# An antibody against a Dickeya DUF3861 protein

The antibody Fv studied here covers a largely helical surface of a DUF3861 family protein from Dickeya, along with adjoining loops and a short stretch of strand. Every structure and outcome below is a model's prediction, not a laboratory measurement.

Target sequence, possibly a single domain of the protein: MPYHYRITLENLTDNRDDKPQNRSLTFDATNHDDILEIIEKVRSKGILPDSDVAAFCTGLKLFGEVMMVHRKEALFRDLIPAFRDFMLRLKRGETA

Starting binder: VH: EVQLQQSGTVLARPGASVKMSCEASGYTFSFPIIHWVKQRPGQGLEWIGAIIHVHSITSYIQKFKGKAKLTAVTSTTSVYMELSSLTNEDSAVYYCTLETDDTPLRYWGQGTLVTVSA VL: EIVLTQSPVTLSVTPGDSVSLSCRASRDIKKHLHWFQQTSHESPRLLIKYATTLESGIPSRFSGSGSGTDFTLSINSVETEDFGMYFCQQDYDEPDTFGGGTKLEIK

Backbone model:
Amino acid sequence: MPYHYRITLENLTDNRDDKPQNRSLTFDATNHDDILEIIEKVRSKGILPDSDVAAFCTGLKLFGEVMMVHRKEALFRDLIPAFRDFMLRLKRGETA
Amino acid sequence: EVQLQQSGTVLARPGASVKMSCEASGYTFSFPIIHWVKQRPGQGLEWIGAIIHVHSITSYIQKFKGKAKLTAVTSTTSVYMELSSLTNEDSAVYYCTLETDDTPLRYWGQGTLVTVSA
Amino acid sequence: EIVLTQSPVTLSVTPGDSVSLSCRASRDIKKHLHWFQQTSHESPRLLIKYATTLESGIPSRFSGSGSGTDFTLSINSVETEDFGMYFCQQDYDEPDTFGGGTKLEIK
Repeated sequence: MPYHYRITLENLTDNRDDKPQNRSLTFDATNHDDILEIIEKVRSKGILPDSDVAAFCTGLKLFGEVMMVHRKEALFRDLIPAFRDFMLRLKRGETA
Repeated sequence: EVQLQQSGTVLARPGASVKMSCEASGYTFSFPIIHWVKQRPGQGLEWIGAIIHVHSITSYIQKFKGKAKLTAVTSTTSVYMELSSLTNEDSAVYYCTLETDDTPLRYWGQGTLVTVSA
Repeated sequence: EIVLTQSPVTLSVTPGDSVSLSCRASRDIKKHLHWFQQTSHESPRLLIKYATTLESGIPSRFSGSGSGTDFTLSINSVETEDFGMYFCQQDYDEPDTFGGGTKLEIK
């Protein structure tokens, strides 16, 4: 069953006193995985600092989904075997 | 274990449509892509198209554009193929098969026999 | 679309013989060539993936070689259960395509 996410990217560095220019982008993304559950699993394995886990997992799953949809494109085709190996190693959690 | 169960034999008349199913189970892979393959009696394998189940994104070989329609129900593991405007040339066994992230078409359904006769 | 040409169309052998089956691609497909076996009334069975990698559970008398446009499936000492059809398939570019098949039959 697919999972549907709404993601907002807000640029916090553009906060000015007299001209608040907080650029943001909101978009919807479909993923085959429960990304929130993956974040908790990766956090519990201790392979990354806690402050990095959410960004790592979110980026990884969003990138991976797009890559797989376009798996036959030259840009992605040869990356997929390495990406798969990385994902298997991550699931094992053995590197910490 | 991974299993692909296909719907049963279809007897149809020329000009009709048929819709057949493929249900996947027992896999731990997170990104199923279901391919469909035609085989006429005593002949080779012919790729029809594929569907990325989660996104319902389809691709077809040119010969089958407009002939075959692939759909998926995202709340289940089922995918479907509908063949329209049937002729005798559509009489064949139709296989569904699963692409995984590291391998081509490792898992195959048992096939659905379609017989078109007047 | 990429055309795969298999030869010979039919190969008649006695059990114990060693054989080679050819698949030629119309364009460079690197190692994205897979081999399948189909015996009567059964679904195809994956033998070799990515030109050279033996699929788990497949007897070691089967081997694959080649890259680019020329690929070979070899069977060392054919056994009676090996008779049937053999297909090559490429998934380098869409649409995926199959070769026309080689029939391996008892002489």

The prefixes H: and L: mark the binder's heavy and light chains, and unprefixed residues belong to the target. Numbering runs sequentially along each chain, not by an antibody scheme. Each variant is made from, and compared with, the current lead, which is initially the starting binder.

## H:Ile57Leu

How would you characterise the predicted impact of H:Ile57Leu on the bound state? Its stability is predicted to be about the same, so the lead stays. In CDR-H2, both isoleucine and leucine rest against Val69. This small hydrophobic contact appears indifferent to where the side chain branches.

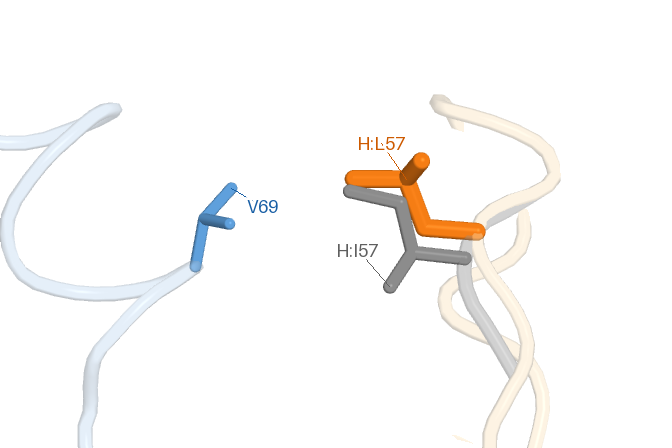
H:Ile57Leu beside Val69, with the old side chain gray, the new one orange and target residues blue. Throughout, dashed lines are the polar contacts of just the one model drawn; the text follows the consensus of the predictions, so the two can differ.

## L:Tyr92Asn

Is L:Tyr92Asn expected to impair binding? No, predicted binding is left about intact, and the lead stays. The CDR-L3 tyrosine lies against Arg77 and hydrogen-bonds to it through the backbone. Asparagine keeps only the hydrogen bond, and neighbouring L:Asp93 loses its salt bridge to Arg77. Neither lost contact seems essential.

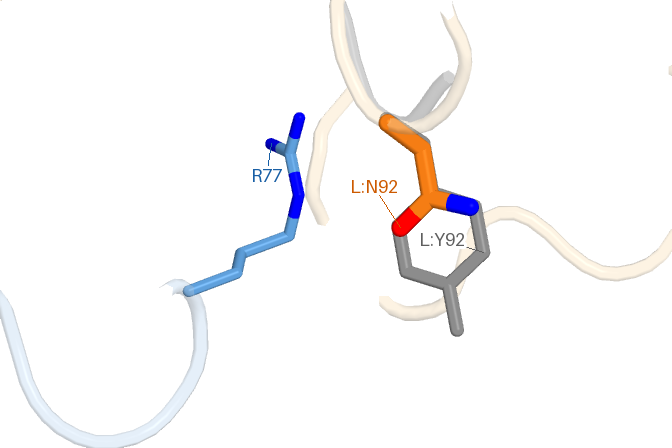
L:Tyr92Asn beside Arg77.

## H:Ser30Pro + H:Val54Thr

Is H:Ser30Pro + H:Val54Thr predicted to bind more tightly or more loosely than the current lead? Far more loosely, in the model, and the pair is dropped. H:Ser30 in CDR-H1 touches His32 and makes a backbone hydrogen bond to it, while H:Val54 in CDR-H2 meets Pro2 and His32. The variant cannot be placed reliably. Proline may distort its loop, or threonine may be too polar for its spot, but the effects cannot be separated.

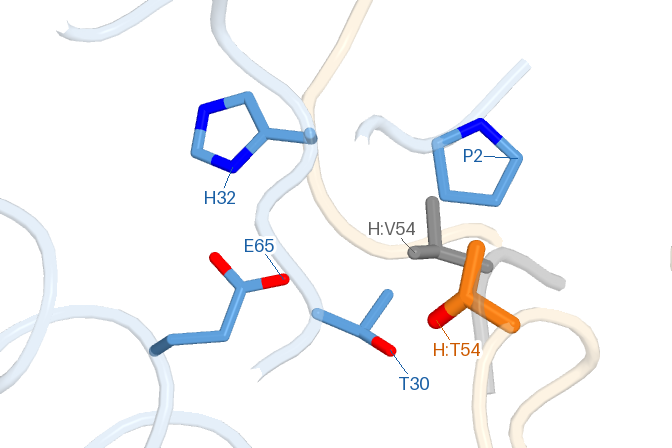
H:Val54Thr with Pro2, Thr30, His32 and Glu65.

## H:Ile57Asn + L:Tyr92His

What outcome would you predict for complex formation with H:Ile57Asn + L:Tyr92His? It is predicted to be about unaffected, so the lead stays. Asparagine only grazes Val69, but H:Ile52 gains contact there, perhaps compensating. Histidine, another flat ring, preserves both the backbone hydrogen bond and the packing against Arg77.

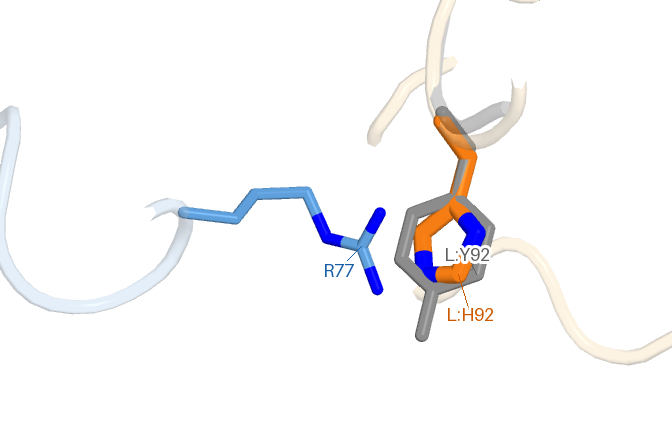
L:Tyr92His beside Arg77.

## L:His32Phe

What does L:His32Phe do to the modelled bound state? It is predicted to stabilise it greatly, and this variant becomes the current lead. The CDR-L1 histidine merely brushes Arg77 and Asp78, whereas phenylalanine settles against Arg77 and Pro81. A nonpolar ring plausibly suits proline's ring and the hydrocarbon stretch of arginine.

The heavy chain also gains contacts. H:Ser30 and the backbone of H:Phe29 hydrogen-bond to Lys91, and H:Phe31 reaches Val69, suggesting that the whole antibody sits better.

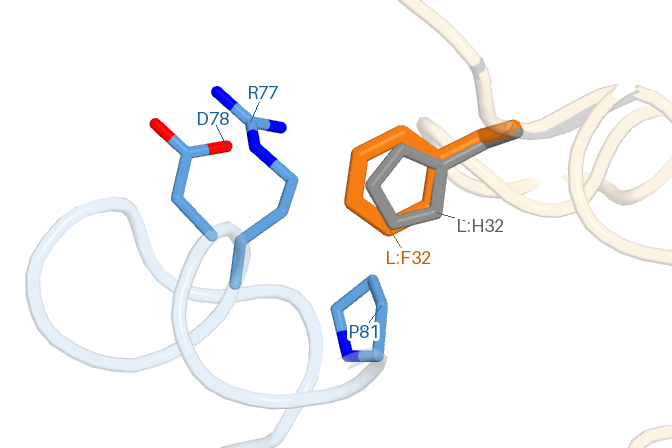
L:His32Phe with Arg77, Asp78 and Pro81, the old binder laid onto the new pose.

## L:Glu94Gln

Does L:Glu94Gln impair predicted binding? No, it is expected to remain about the same, and the lead stays. In the current lead, this CDR-L3 glutamate only skims Lys72, as does the glutamine that replaces it. With no salt bridge to lose, removing the charge apparently costs little.

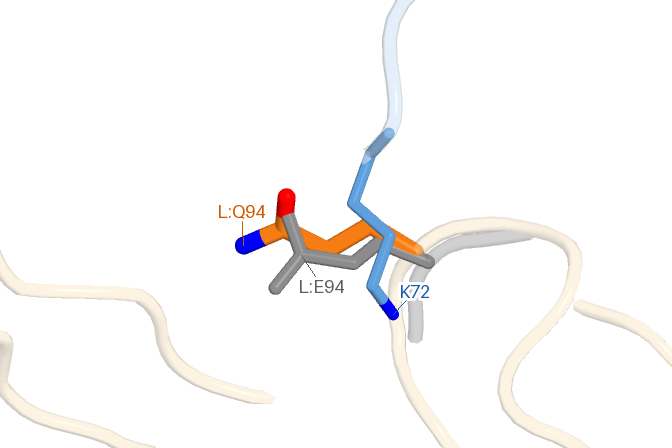
L:Glu94Gln beside Lys72.

## H:Glu99Trp

Would you expect tighter or looser binding from H:Glu99Trp? Much looser binding is predicted, and the replacement is discarded. The CDR-H3 glutamate touches Arg71 and Arg84 and forms salt bridges with both. Tryptophan lies against Met68 and Arg71 but cannot pair with either positive charge.

Although L:Tyr50 gains contact with Arg84, the hydrogen bonds from H:Ser30 to Lys91 and from the H:Thr100 backbone to Arg84 disappear, as does the contact of H:Asp102 with Met87. Lost charge pairing and added bulk probably both contribute.

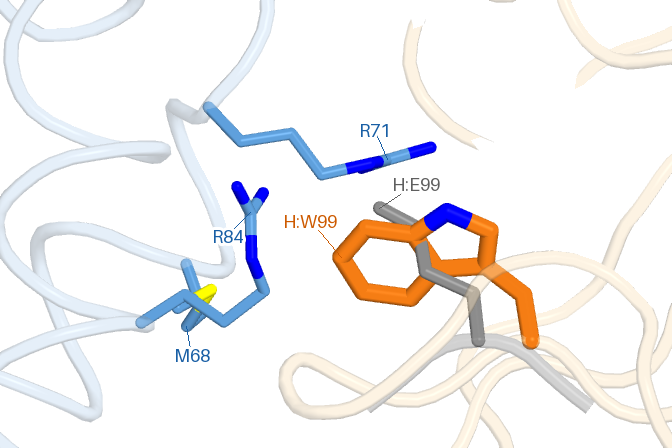
H:Glu99Trp with Met68, Arg71 and Arg84.

## H:Phe29Asp + L:Tyr92Phe

How is complex formation predicted to respond to H:Phe29Asp + L:Tyr92Phe? It is strongly disfavoured in the prediction, and the lead stays. H:Phe29 in CDR-H1 nestles against Asp33, Glu37, Ile38 and Lys41, with its backbone bonded to Lys91. L:Tyr92 holds its contacts with Arg77.

No dependable arrangement emerges for the variant. Aspartate is the likelier cause, since it removes a large ring and puts negative charge near two acids, while L:Tyr92 has tolerated bigger changes. Neither replacement is tested alone, however.

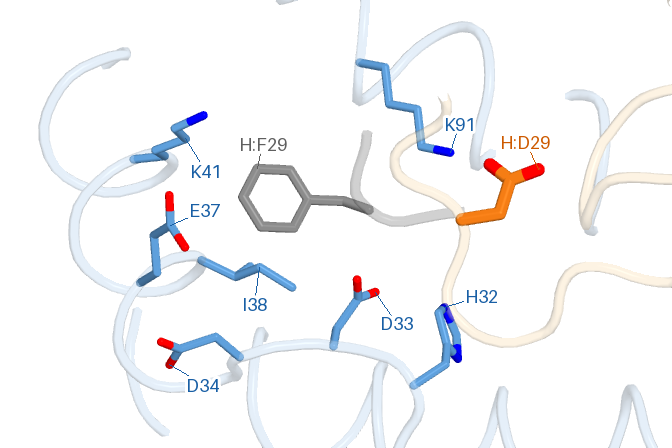
H:Phe29Asp laid onto the earlier pose, with His32, Asp33, Asp34, Glu37, Ile38, Lys41 and Lys91.

## H:Pro32Gly + L:Asp91Lys

How would you describe the modelled bound state after H:Pro32Gly + L:Asp91Lys? It is predicted to be severely destabilised, so neither replacement is kept. H:Pro32 in CDR-H1 touches the target's His32. L:Asp91 in CDR-L3 makes a backbone hydrogen bond to Lys72 and a salt bridge to Arg84.

The variant's position on the target is uncertain. Lysine would bring positive charge to an already basic patch, and glycine could slacken CDR-H1. Either or both may be responsible.

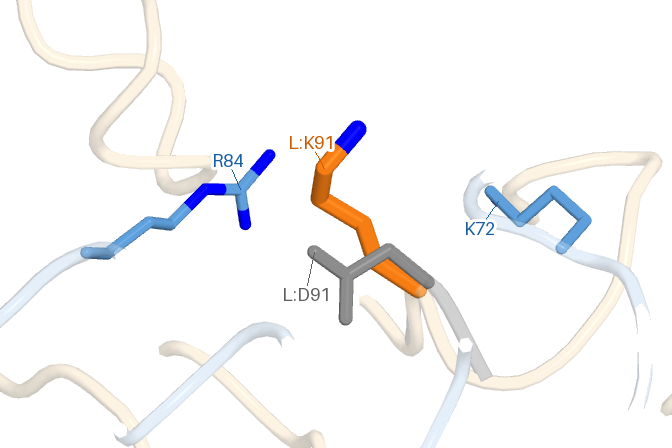
L:Asp91Lys laid onto the earlier pose, with Lys72 and Arg84.

## L:Phe32Tyr

Is binding expected to suffer with L:Phe32Tyr? Yes, predicted binding is impaired, and phenylalanine stays. Tyrosine keeps the contact with Arg77 but loses Pro81. The antibody shifts, and H:Phe29 gives up its contacts with Ile38 and Lys41 and its backbone bond to Lys91. The added hydroxyl seems to fit poorly, consistent with a site that prefers a wholly nonpolar ring to either tyrosine or histidine.

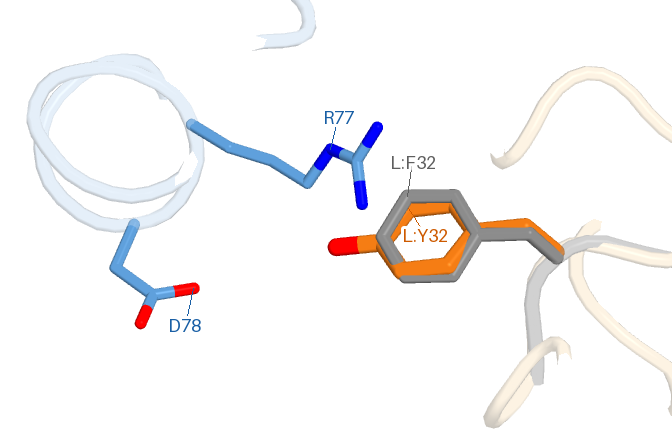
L:Phe32Tyr with Arg77 and Asp78, the old binder laid onto the new pose.

## H:Asp102Glu

Should H:Asp102Glu bind more tightly or more loosely than the current lead? It is predicted to bind more tightly, and it becomes the lead. The CDR-H3 aspartate touches Met87 and Leu88 and forms a salt bridge with Lys91. Glutamate retains the bridge and Leu88, and now lies along Lys91 in place of touching Met87. Its extra methylene may let it reach the charge more comfortably.

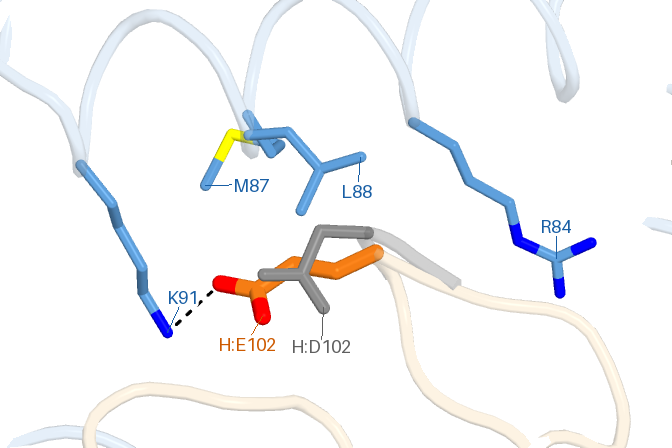
H:Asp102Glu with Arg84, Met87, Leu88 and Lys91.

## H:Phe31Asn + H:Ile52Met

What is your prediction for complex formation with H:Phe31Asn + H:Ile52Met? It is predicted to be heavily disfavoured, and the pair is dropped. H:Phe31 in CDR-H1 fits among His32, Glu65, Met68 and Val69 and makes a backbone hydrogen bond to His32. H:Ile52 in CDR-H2 only lightly meets Val69 and Arg71.

The model finds no trustworthy placement for the variant. Small, polar asparagine probably cannot fill the ring's space, though methionine may share the blame.

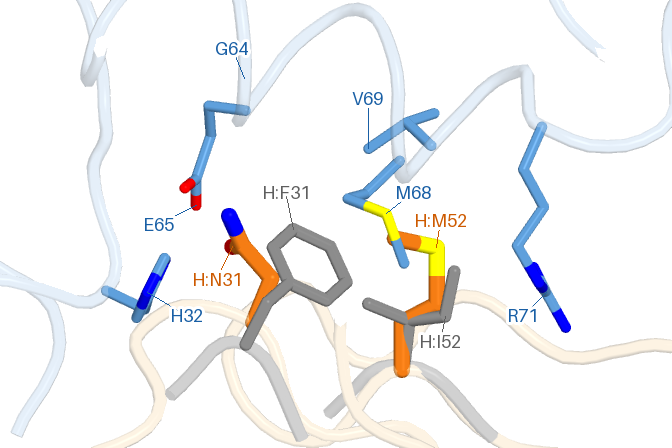
H:Phe31Asn + H:Ile52Met laid onto the earlier pose, with His32, Gly64, Glu65, Met68, Val69 and Arg71.

## H:Pro32Leu + L:Asp91Glu

What impact does H:Pro32Leu + L:Asp91Glu have on the modelled bound state? It is predicted to be stabilised, and both replacements enter the lead. Proline touches the target's His32, whereas leucine makes no consistent contact. L:Glu91 keeps the backbone bond to Lys72 and forms a salt bridge with Arg84, which the aspartate no longer makes in the lead carrying H:Glu102. L:Glu94 also closes against Lys72.

The longer acid offers a plausible explanation, but leucine could help by altering its loop, so the credit belongs to the pair.

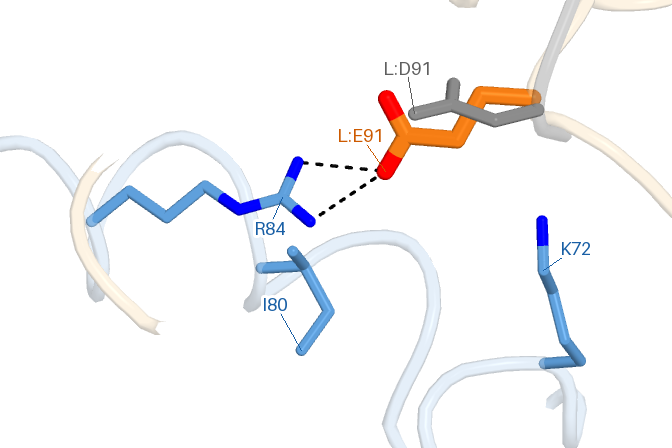
L:Asp91Glu with Lys72, Ile80 and Arg84.

## H:Glu102Asp

Does H:Glu102Asp impair binding in the model? Yes, predicted binding weakens, and glutamate is retained. In the current lead it contacts Met87, Leu88 and Lys91 and forms a salt bridge with the lysine. Aspartate loses all of these and just grazes Arg84. Since the shorter acid could reach Lys91 in an earlier lead, the extra length seems to make that pairing more dependable.

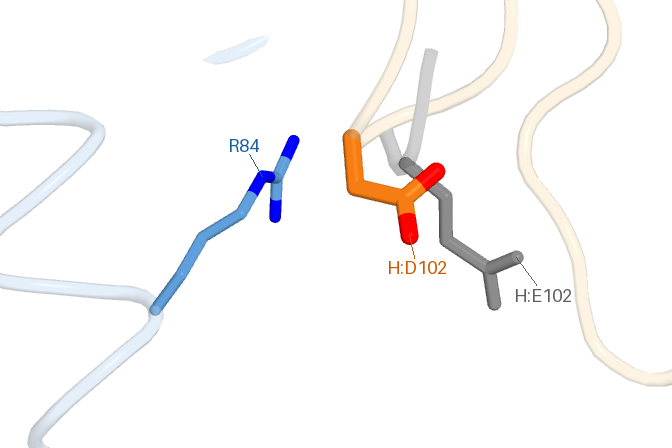
H:Glu102Asp with Arg84, the old binder laid onto the new pose.

## L:Tyr50Leu

Is the predicted binding of L:Tyr50Leu tighter or looser than the current lead's? It is predicted to be looser, so tyrosine stays. This CDR-L2 residue rests on Pro81 and hydrogen-bonds to Arg84. Leucine preserves the Pro81 contact but has no polar side-chain group to offer arginine, which probably explains the loss.

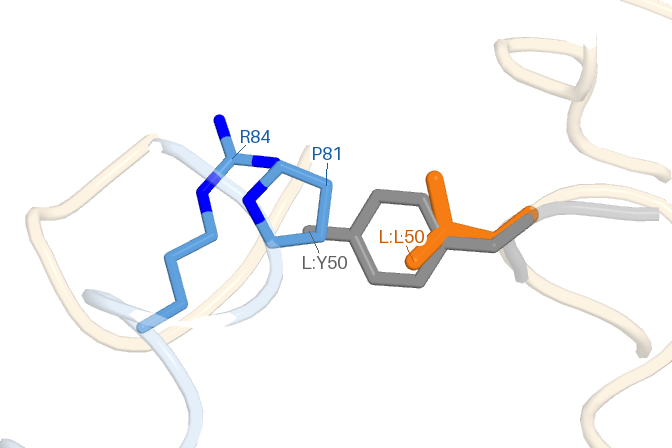
L:Tyr50Leu with Pro81 and Arg84.

## H:Phe29Asp + H:His55Phe

What would you forecast for complex formation with H:Phe29Asp + H:His55Phe? It is predicted to be strongly disfavoured, and the lead stays. H:Phe29 supplies the contacts around Ile38, while H:His55 in CDR-H2 touches Thr30, Glu65 and Val69 and hydrogen-bonds to Glu65.

The variant has no reliable bound arrangement. Phenylalanine cannot reproduce histidine's side-chain hydrogen bonding, but both variants containing H:Phe29Asp fare very poorly, which casts suspicion on aspartate without isolating it.

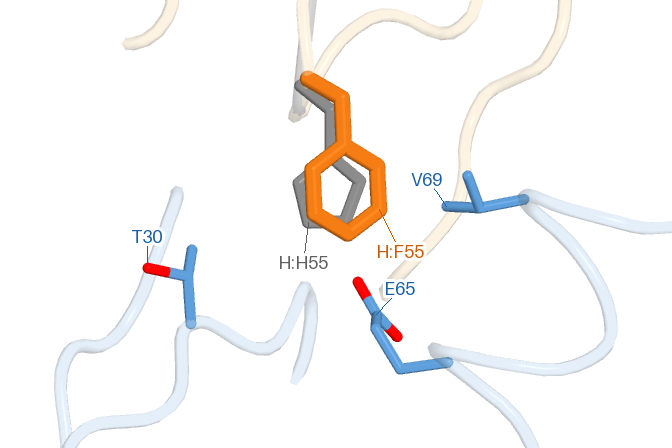
H:His55Phe laid onto the earlier pose, with Thr30, Glu65 and Val69.

## What this target wants

The best design carries L:His32Phe + H:Asp102Glu + H:Pro32Leu + L:Asp91Glu. It is predicted to bind far better than the starting binder, with a confidently modelled interface.

Final binder: VH: EVQLQQSGTVLARPGASVKMSCEASGYTFSFLIIHWVKQRPGQGLEWIGAIIHVHSITSYIQKFKGKAKLTAVTSTTSVYMELSSLTNEDSAVYYCTLETDETPLRYWGQGTLVTVSA VL: EIVLTQSPVTLSVTPGDSVSLSCRASRDIKKFLHWFQQTSHESPRLLIKYATTLESGIPSRFSGSGSGTDFTLSINSVETEDFGMYFCQQEYDEPDTFGGGTKLEIK

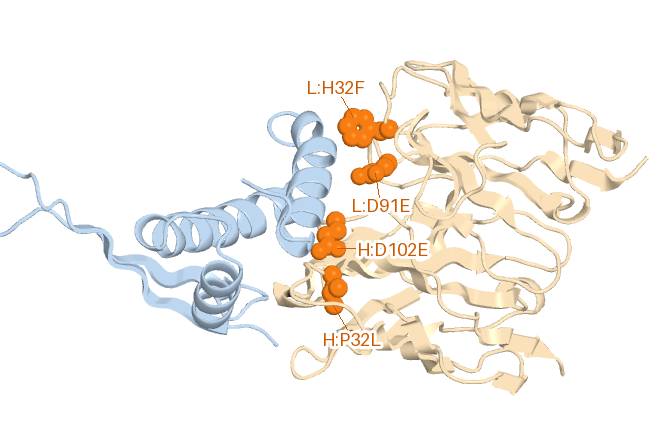
The final complex, with the target pale blue, the binder pale orange and side chains that differ from the start shown as orange spheres.

The predictions favour acids facing the target's basic residues: H:Glu99 between Arg71 and Arg84, H:Glu102 at Lys91 and, on evidence shared with H:Leu32, L:Glu91 at Arg84. They also favour rings around Pro81, with nonpolar L:Phe32 against Arg77 and hydrogen-bonding L:Tyr50 beside Arg84.

H:Phe29 near Ile38, H:Phe31 near Met68 and H:His55 at Glu65 appear worth preserving, although they are only changed in pairs. H:Ile57, L:Tyr92 and L:Glu94 tolerate several of the replacements tried, with no predicted gain.

The predictions argue against exchanging H:Glu99 for a bulky neutral ring, shortening H:Glu102, adding a hydroxyl to L:Phe32 or removing the hydrogen-bonding ring of L:Tyr50. More tentatively, they discourage positive charge at L:Glu91, small polar or charged residues in place of the CDR-H1 phenylalanines, and the pairing H:Ser30Pro + H:Val54Thr.